A nanobody against bacterial ribonuclease 3

The target was bacterial ribonuclease 3, an enzyme that cuts double-stranded RNA, with this sequence: MKSGAIGRFLEKKGLSGSKEIEEALTHKSAELPHYERLEFLGDAVIGLVVSEFLYENFYHEDVGEMARLKGYLVSRDVLYRIGVKNRIAEAAKTGNTLKRAEIRKNKNIVSDMVESVIGAVYLLLGLEETRALINTVYSSEYKLIKKKRDLGDYKSELQMKSLGAGYGLPEYTITKSAGKEHSKRFYVAAGINGIIRGRGSGASLKEAEQSAAKQALKKHF

The starting binder was a nanobody: QLQLVETGGGLVKPGGSLRLSCVVSGFTVSSYIMAWVRQAPGKELEWVSSINPILDETYYEDSVKGRFTISTDNAKNTLYLQMSSLKPEDTAVYYCARQLYFDPGGLGALSHWGQGTQVTVSS

In silico complex, binder last:
């Protein structure tokens, strides 16, 4: 754990030997205070900070998409990856029957310990310091979902290139919509100065516009 | 309301020094990665420097390394860029920004930034 961001933070703050951190890293197979109550608290704190990130940076998404992204970010798989990167299994305290190698493979234990350490940090240092730690350990996941959105934001890229070239704002026109309510498909043309530069389609108007912008970028920039 | 307000720009001769300040309100500067970026006339935005308060790490674009120093004053909730040995190619509008995730050099990580302050390095 010492080489990861969590361990380096705990050392910097003088918390590495604290009772709360030791409890956060103790599995129930060891006999006394273990991580479950801190995990419960840490889950809420992680949820808050992740929700703050989505609120501030996915401003244009509807609440359904924000909920889907939150579900991904707080998933056991994501927490497990964070725990592996921070080598949290190496610091775990267990009873005699549970081996270190078993802990490393156990997504439930590793993810629970990430949450419990966050819960302990929250109790010891409060929300601002805990937010800073969460934002640091989530950095790769934040980068992943933000880059996926930015790479798919062809409308914004087309706008910047069109304005930079002196062509004005792109215009998007629905050219066709087809299908039943649950399987509608939209067809959109992206025009610059009244000239169609790209066409696209998608299951939503937003997706169709991004598709049209992508084609316009490929053909004319 | 998140606000980032840059000050300290101006006209300076080559070899001179300036200190840029970014006063932050609406969030705690030590809770986030902070960055300076710049835009020279007719050029795209360029990342200049970042500071990660959790790990006390600072990062610099190669052309400013050794000449610029990024720092914070947490009591004043303020980010600084101390610039020395200034060159004409440092002429730009300088923005402070909050950085969403650890990606020194990446511009896609910026979430909030100020209105900028002009730095002009000219004989």
């Amino acid at each position: 754990m010492k080489s990861g961001a969590i361990g380096r933070f705990l050392e910097k703050k003088g918390l590495s030997g604290s009772k709360e951190i030791e409890e956060a890293l103790t599995h129930k197979s060891a006999e006394l205070p273990h991580y479950e109550r801190l995990e419960f608290l840490g889950d809420a704190v992680i949820g808050l900070v992740v929700s703050e990130f989505l609120y501030e940076n996915f401003y244009h998404e509807d609440v359904g998409e924000m909920a889907r992204l939150k579900g991904y970010l707080v998933s056991r798989d994501v927490l497990y990856r964070i725990g592996v990167k921070n080598r949290i299994a190496e610091a775990a305290k267990t009873g005699n029957t549970l081996k270190r190698a078993e802990i490393r493979k156990n997504k439930n234990i590793v993810s629970d310990m990430v949450e419990s350490v966050i819960g302990a940090v929250y109790l010891l240092l409060g929300l601002e310091e805990t937010r800073a730690l969460i934002n640091t350990v989530y950095s790769s996941e934040y980068k992943l979902i933000k880059k996926k959105r930015d790479l798919g934001d062809y409308k914004s890229e087309l706008q910047m290139k069109s304005l930079g070239a002196g062509y004005g704002l792109p215009e998007y026109t629905i050219t066709k919509s087809a299908g039943k309510e649950h399987s509608k498909r939209f067809y959109v043309a992206a025009g610059i100065n009244g000239i169609i530069r790209g066409r696209g389609s998608g299951a939503s108007l937003k997706e169709a516009e991004q598709s049209a912008a992508k084609q316009a970028l490929k053909k004319h920039f | 309301q998140l606000q980032l307000v840059e000050t300290g720009g101006g006209l300076v001769k080559p070899g001179g020094s300036l200190r840029l300040s970014c006063v932050v309100s609406g969030f705690t500067v030590s809770s986030y990665i902070m960055a300076w970026v710049r835009q020279a006339p007719g050029k795209e935005l360029e990342w200049v420097s970042s500071i990660n308060p959790i790990l006390d790490e600072t990062y610099y674009e190669d052309s400013v390394k050794g000449r610029f120093t990024i720092s914070t004053d947490n009591a004043k909730n303020t980010l600084y860029l101390q610039m020395s040995s200034l060159k004409p190619e440092d002429t730009a509008v300088y923005y402070c920004a909050r950085q969403l995730y650890f990606d020194p050099g990446g511009l896609g990580a910026l979430s909030h930034w100020g209105q900028g302050t002009q730095v002009t390095v000219s004989s």

Residues are numbered sequentially along each chain, not by an antibody scheme. All structures and outcomes here were computed, and binding was never measured.

The site was a helical surface. The binder's CDR1 loop lay by target Glu128 and Arg131, while CDR2 covered a largely nonpolar patch around target Phe9 and Leu133, flanked by Arg8 and Lys12. CDR3 ran from target Phe53 and Glu56 to a lysine-rich helix carrying Tyr142, Lys143 and Lys146.

Round 1 made the replacement Y101W in CDR3, where binder Tyr101 rested against target Ser139, Tyr142, Lys143 and Lys146. It was predicted to be harmless but offered no gain, so the start remained the running best. Tryptophan touched the same residues, although the backbone of binder Phe102 lost its hydrogen bond to target Ser139. Either aromatic side chain could apparently cover this surface.

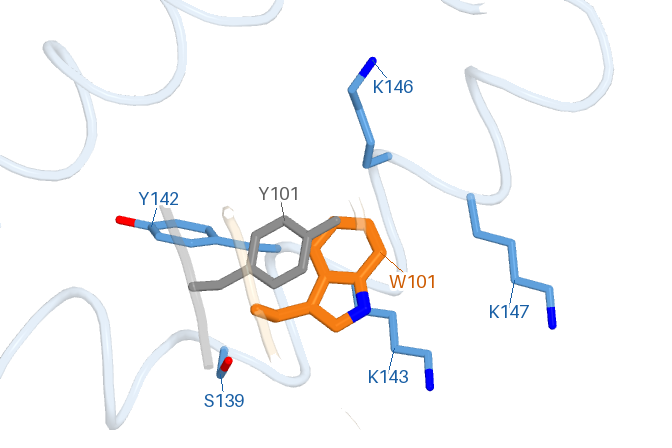
Y101W beside target Ser139, Tyr142, Lys143 and Lys146, with the old side chain gray, the new one orange and target residues blue. Each close-up shows one of several predicted models, with close polar atoms joined by dashes; the text goes by what most predictions agree on, which may be fewer bonds.

Round 2 tried Y101Q, exchanging the same ring on the lysine-rich helix for a flexible amide. This was predicted to impair binding and was dropped. The nanobody adopted a different pose, with its Gln101 against target Tyr55 and Tyr59. Lysines have long hydrocarbon stems that pack well against flat rings, and glutamine probably offered too little of that surface.

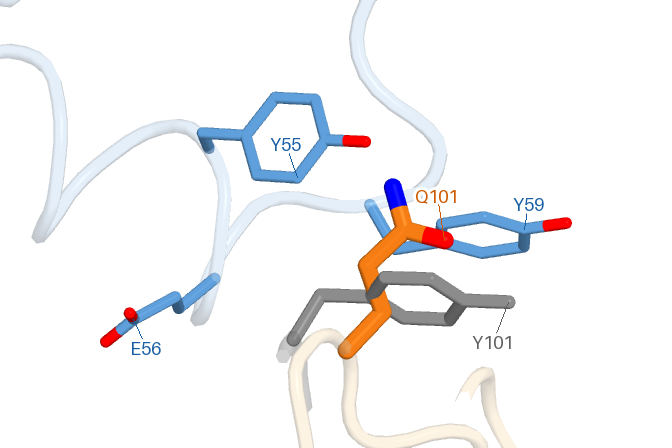
Y101Q near target Tyr55, Glu56 and Tyr59, with the old binder laid onto the new pose.

Round 3 combined Y101N with D103S, removing both that ring and the salt bridge from binder Asp103 to target Lys143. The pair was predicted to be harmful and was not kept. In another altered pose, binder Asn101 met target Glu56, and Ser103 found no lasting partner. Loss of the ring may have been enough, but the two effects could not be separated.

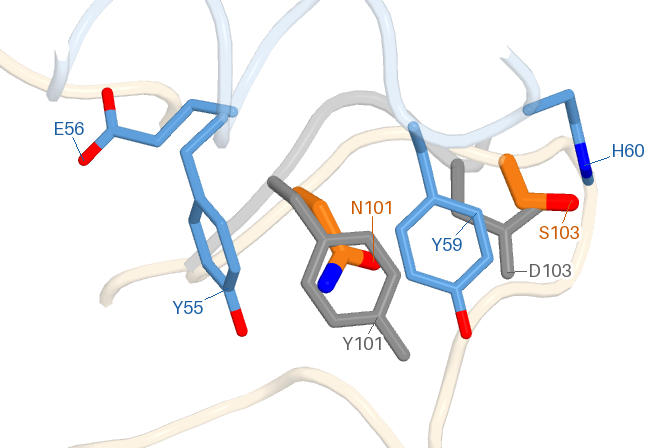
Y101N and D103S near target Tyr55, Glu56, Tyr59 and His60, with the old binder laid onto the new pose.

Round 4 moved to CDR1 with S31A. Binder Ser31 had hydrogen-bonded to the side chain and backbone of target Glu128. The predicted effect was neutral, leaving the running best unchanged. Alanine only grazed target Glu128, Arg131, Ala132 and Asn135. The serine's bonds therefore seemed to add little here, perhaps because water could satisfy the same groups.

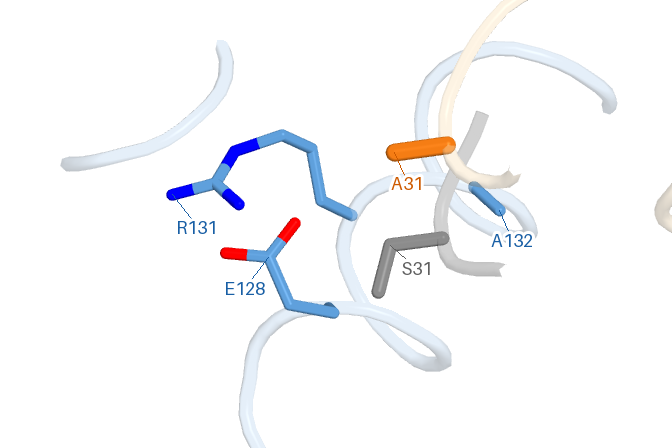
S31A beside target Glu128, Arg131 and Ala132.

In round 5, D103W replaced the binder aspartate that lay against target Lys143 and paired with its charge. Binding was predicted to be impaired, and the aspartate stayed. The variant could not be placed reliably, so its contacts were unknown. Lost charge, added bulk or both could have been responsible.

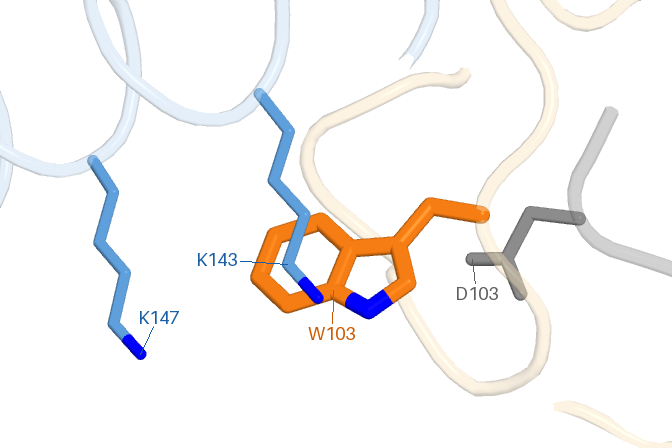
D103W with target Lys143 and Lys147.

Round 6 paired L100V with Y101S. Binder Leu100 had touched target Phe53, Asn57 and Lys146, next to the helix surface covered by binder Tyr101. These replacements were predicted to be harmful and were set aside. Valine reached target Phe53, Tyr142 and Lys146, while serine retained only Ser139 and Lys143. Binder Ser31 and Tyr32 gained contacts with target Asn135, but these apparently did not make up for shrinking two neighbouring side chains.

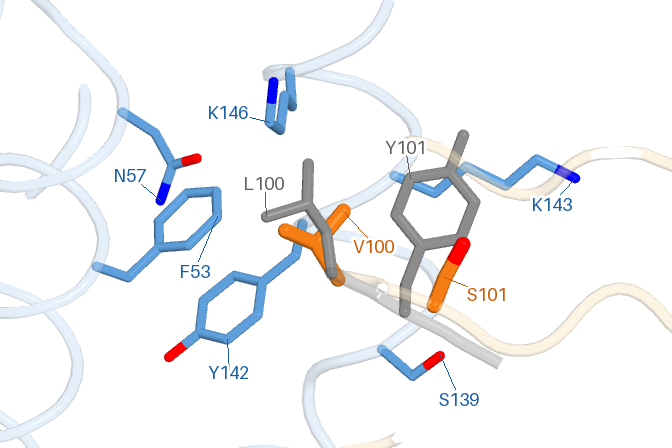
L100V and Y101S among target Phe53, Asn57, Ser139, Tyr142, Lys143 and Lys146, with the old binder laid onto the new pose.

Round 7 introduced D103Y and G108W. Binder Asp103 held the salt bridge to target Lys143, and binder Gly108 lightly brushed target Lys146 and Asp150. Together they were predicted to impair binding, and neither was kept. No dependable pose emerged. That echoed the earlier aromatic replacement of Asp103, although a large ring in place of glycine might also have disturbed the loop.

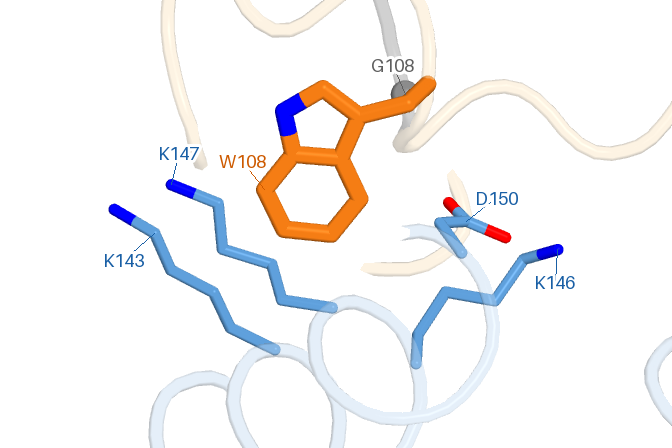
G108W near target Lys143, Lys146, Lys147 and Asp150, with the variant laid onto the earlier design's pose.

Round 8 put positive charges into CDR1 through T28R and S31K. Binder Thr28 had only skimmed target Glu128, the hydrogen-bond partner of binder Ser31. The combination was predicted to be harmful, so the start remained the running best. Arg28 made no stable contact, Lys31 leaned on target Glu128, and binder Tyr32 came away from target Arg131. Opposite charges were close, but the long side chains may have fitted poorly.

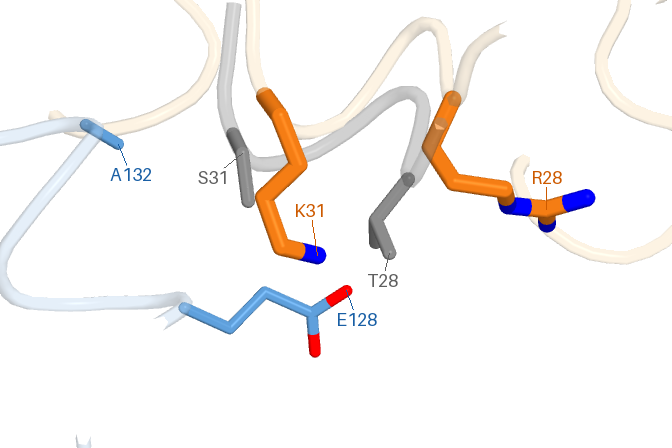
T28R and S31K near target Glu128 and Ala132.

Round 9 made I54L in CDR2. Binder Ile54 sat on target Phe9, Ala132, Leu133 and Thr136, with its backbone hydrogen-bonded to target Lys12. The replacement was predicted to improve binding, and this variant became the running best. Leucine kept those contacts while the pose shifted, adding hydrogen bonds from binder Asn52 to target Thr136 and from the binder's Ser31 backbone to target Asn135. Leucine branches farther from the backbone than isoleucine, which may have let the neighbouring residues settle closer.

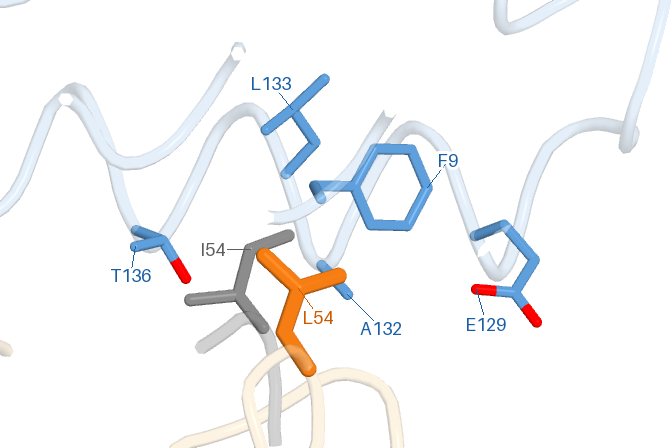
I54L against target Phe9, Ala132, Leu133 and Thr136, with the old binder laid onto the new pose.

Round 10 added G106D in CDR3, where binder Gly106 had no consistent contact with the target. It was predicted to be helpful and was carried forward with I54L. The new aspartate formed a salt bridge with target Lys147. The likely benefit was a negative charge within reach of another lysine on this positively charged helix.

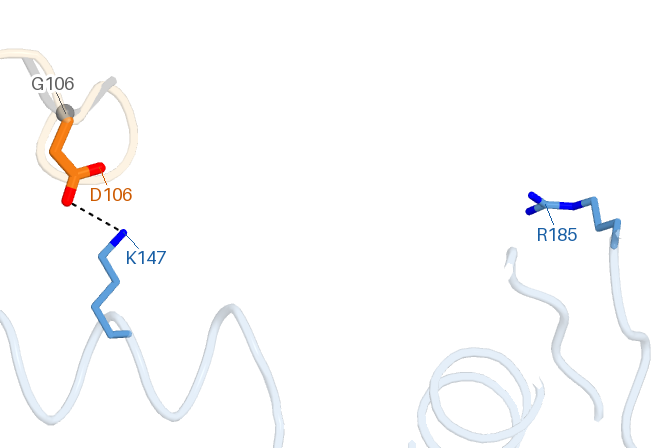
G106D with target Lys147 and Arg185.

Round 11 tested Y32W, enlarging the CDR1 ring that lay against target Arg131. It was predicted to impair binding severely and was discarded. Tryptophan rested on target Asn135 instead, and the backbone of binder Pro53 gained a hydrogen bond to target Lys12. The larger ring probably could not sit against the arginine as tyrosine had, even though the same exchange had been tolerated at binder position 101.

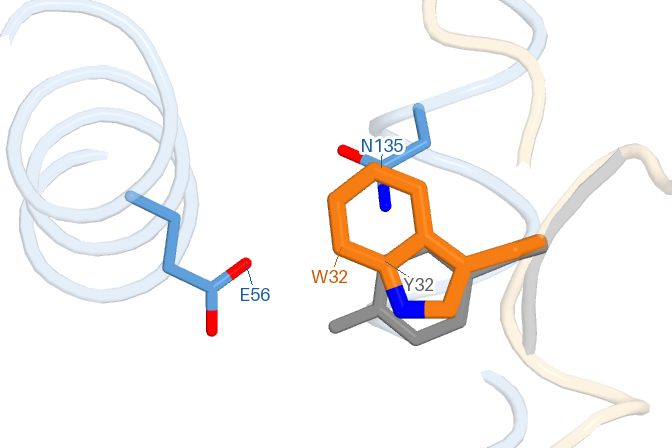
Y32W near target Glu56 and Asn135, with the old binder laid onto the new pose.

Round 12 tried S31K alone. In the running best, binder Ser31 hydrogen-bonded to target Glu128, touched Arg131 and bonded through its backbone to Asn135. The replacement was predicted to be very harmful, and serine stayed. Lysine lay against target Glu128 and formed a salt bridge with Glu129, but binder Thr28 lost its packing against Glu128, and binder Asn52 lost its bond to target Thr136. Given the earlier tolerance of alanine, size seemed a likelier problem than the missing hydroxyl.

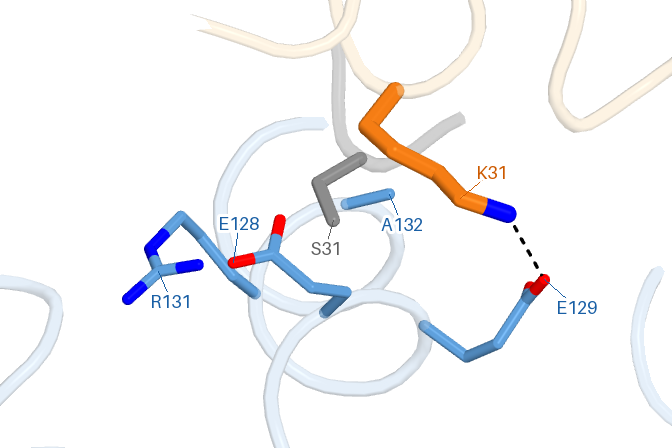
S31K among target Glu128, Glu129, Arg131 and Ala132.

Round 13 changed the same serine and the adjacent tyrosine that leaned on target Arg131, through S31V and Y32T. A large impairment of binding was predicted, and the running best stood. The pose shifted, with valine touching target Glu128 and Glu129 and threonine holding no steady partner. Binder Pro53 and Asp56 gained contacts with target Lys12, but binder Asn52 and Leu54 lost target Thr136, and binder Thr28 no longer packed against Glu128. Either the branched valine or the missing ring could have unseated the loops.

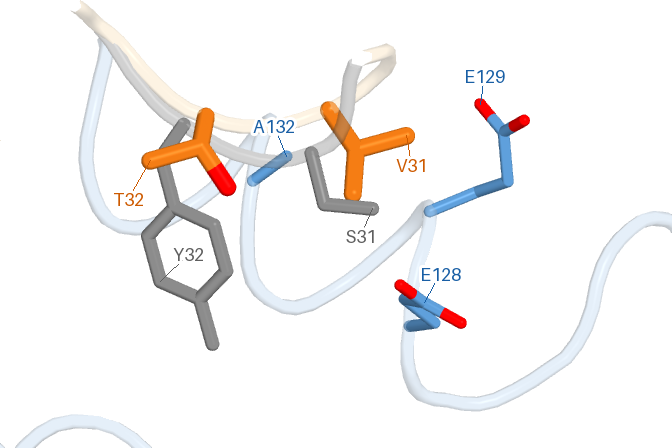
S31V and Y32T near target Glu128, Glu129 and Ala132, with the old binder laid onto the new pose.

Round 14 combined T28I in CDR1 with F102D in CDR3. Binder Thr28 by then touched and hydrogen-bonded to target Glu128, while binder Phe102 bonded to target Ser139 through its backbone. The pair was predicted to improve binding and was kept. Ile28 still lay against Glu128, and Asp102 preserved the backbone bond. Binder Ser31 traded its hydrogen bond with the Glu128 side chain for one with target Arg131. In the binder's framework, Gln39 gained a hydrogen bond to the backbone of target Gly164, and Leu45 met target Leu163. Another acid may have suited the nearby lysines, but the local contacts did not explain the gain, and neither replacement was tested alone.

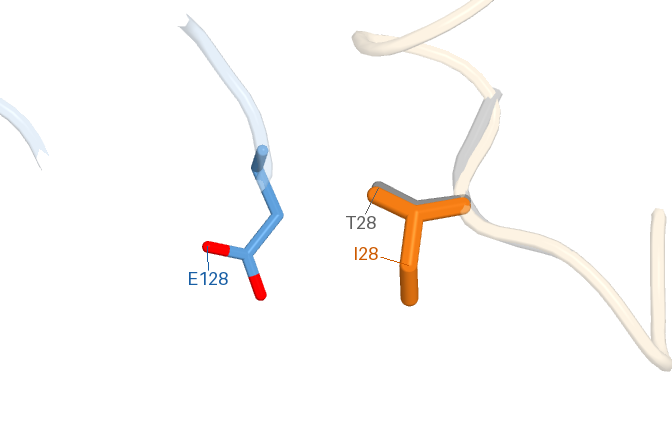
T28I beside target Glu128, with the old binder laid onto the new pose.

The best design overall carried T28I, I54L, F102D and G106D. It had a confidently modelled interface and was predicted to be a large improvement on the start.

Its sequence was: QLQLVETGGGLVKPGGSLRLSCVVSGFIVSSYIMAWVRQAPGKELEWVSSINPLLDETYYEDSVKGRFTISTDNAKNTLYLQMSSLKPEDTAVYYCARQLYDDPGDLGALSHWGQGTQVTVSS

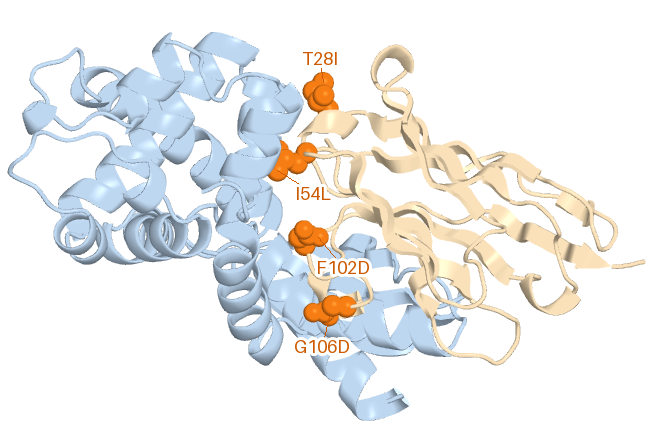
The whole final complex, with the target pale blue, the binder pale orange and the side chains that differ from the start as orange spheres.

For this target, the predictions favored an acidic CDR3 built around a nonpolar anchor. Binder Leu100 lay on target Phe53, and an aromatic residue at 101, tyrosine or tryptophan, covered the lysine-rich helix. Binder Asp103 and Asp106 paired with target Lys143 and Lys147. In CDR2, leucine at 54 was preferred to isoleucine on the patch around target Phe9, while CDR1 did best with a small residue at 31 and tyrosine at 32. Binder Ile28 and Asp102 were supported only as a pair. The framework contacts went untested, as did the salt bridges from binder Asp56, Glu57 and Arg98 to target Lys12, Arg8 and Glu56, respectively.

The predictions argued against giving the binder a nonaromatic polar residue at 101, a bulky ring at 103, lysine at 31 or tryptophan at 32. They favored adding complementary charge where it could reach the target without disturbing the contacts already in place.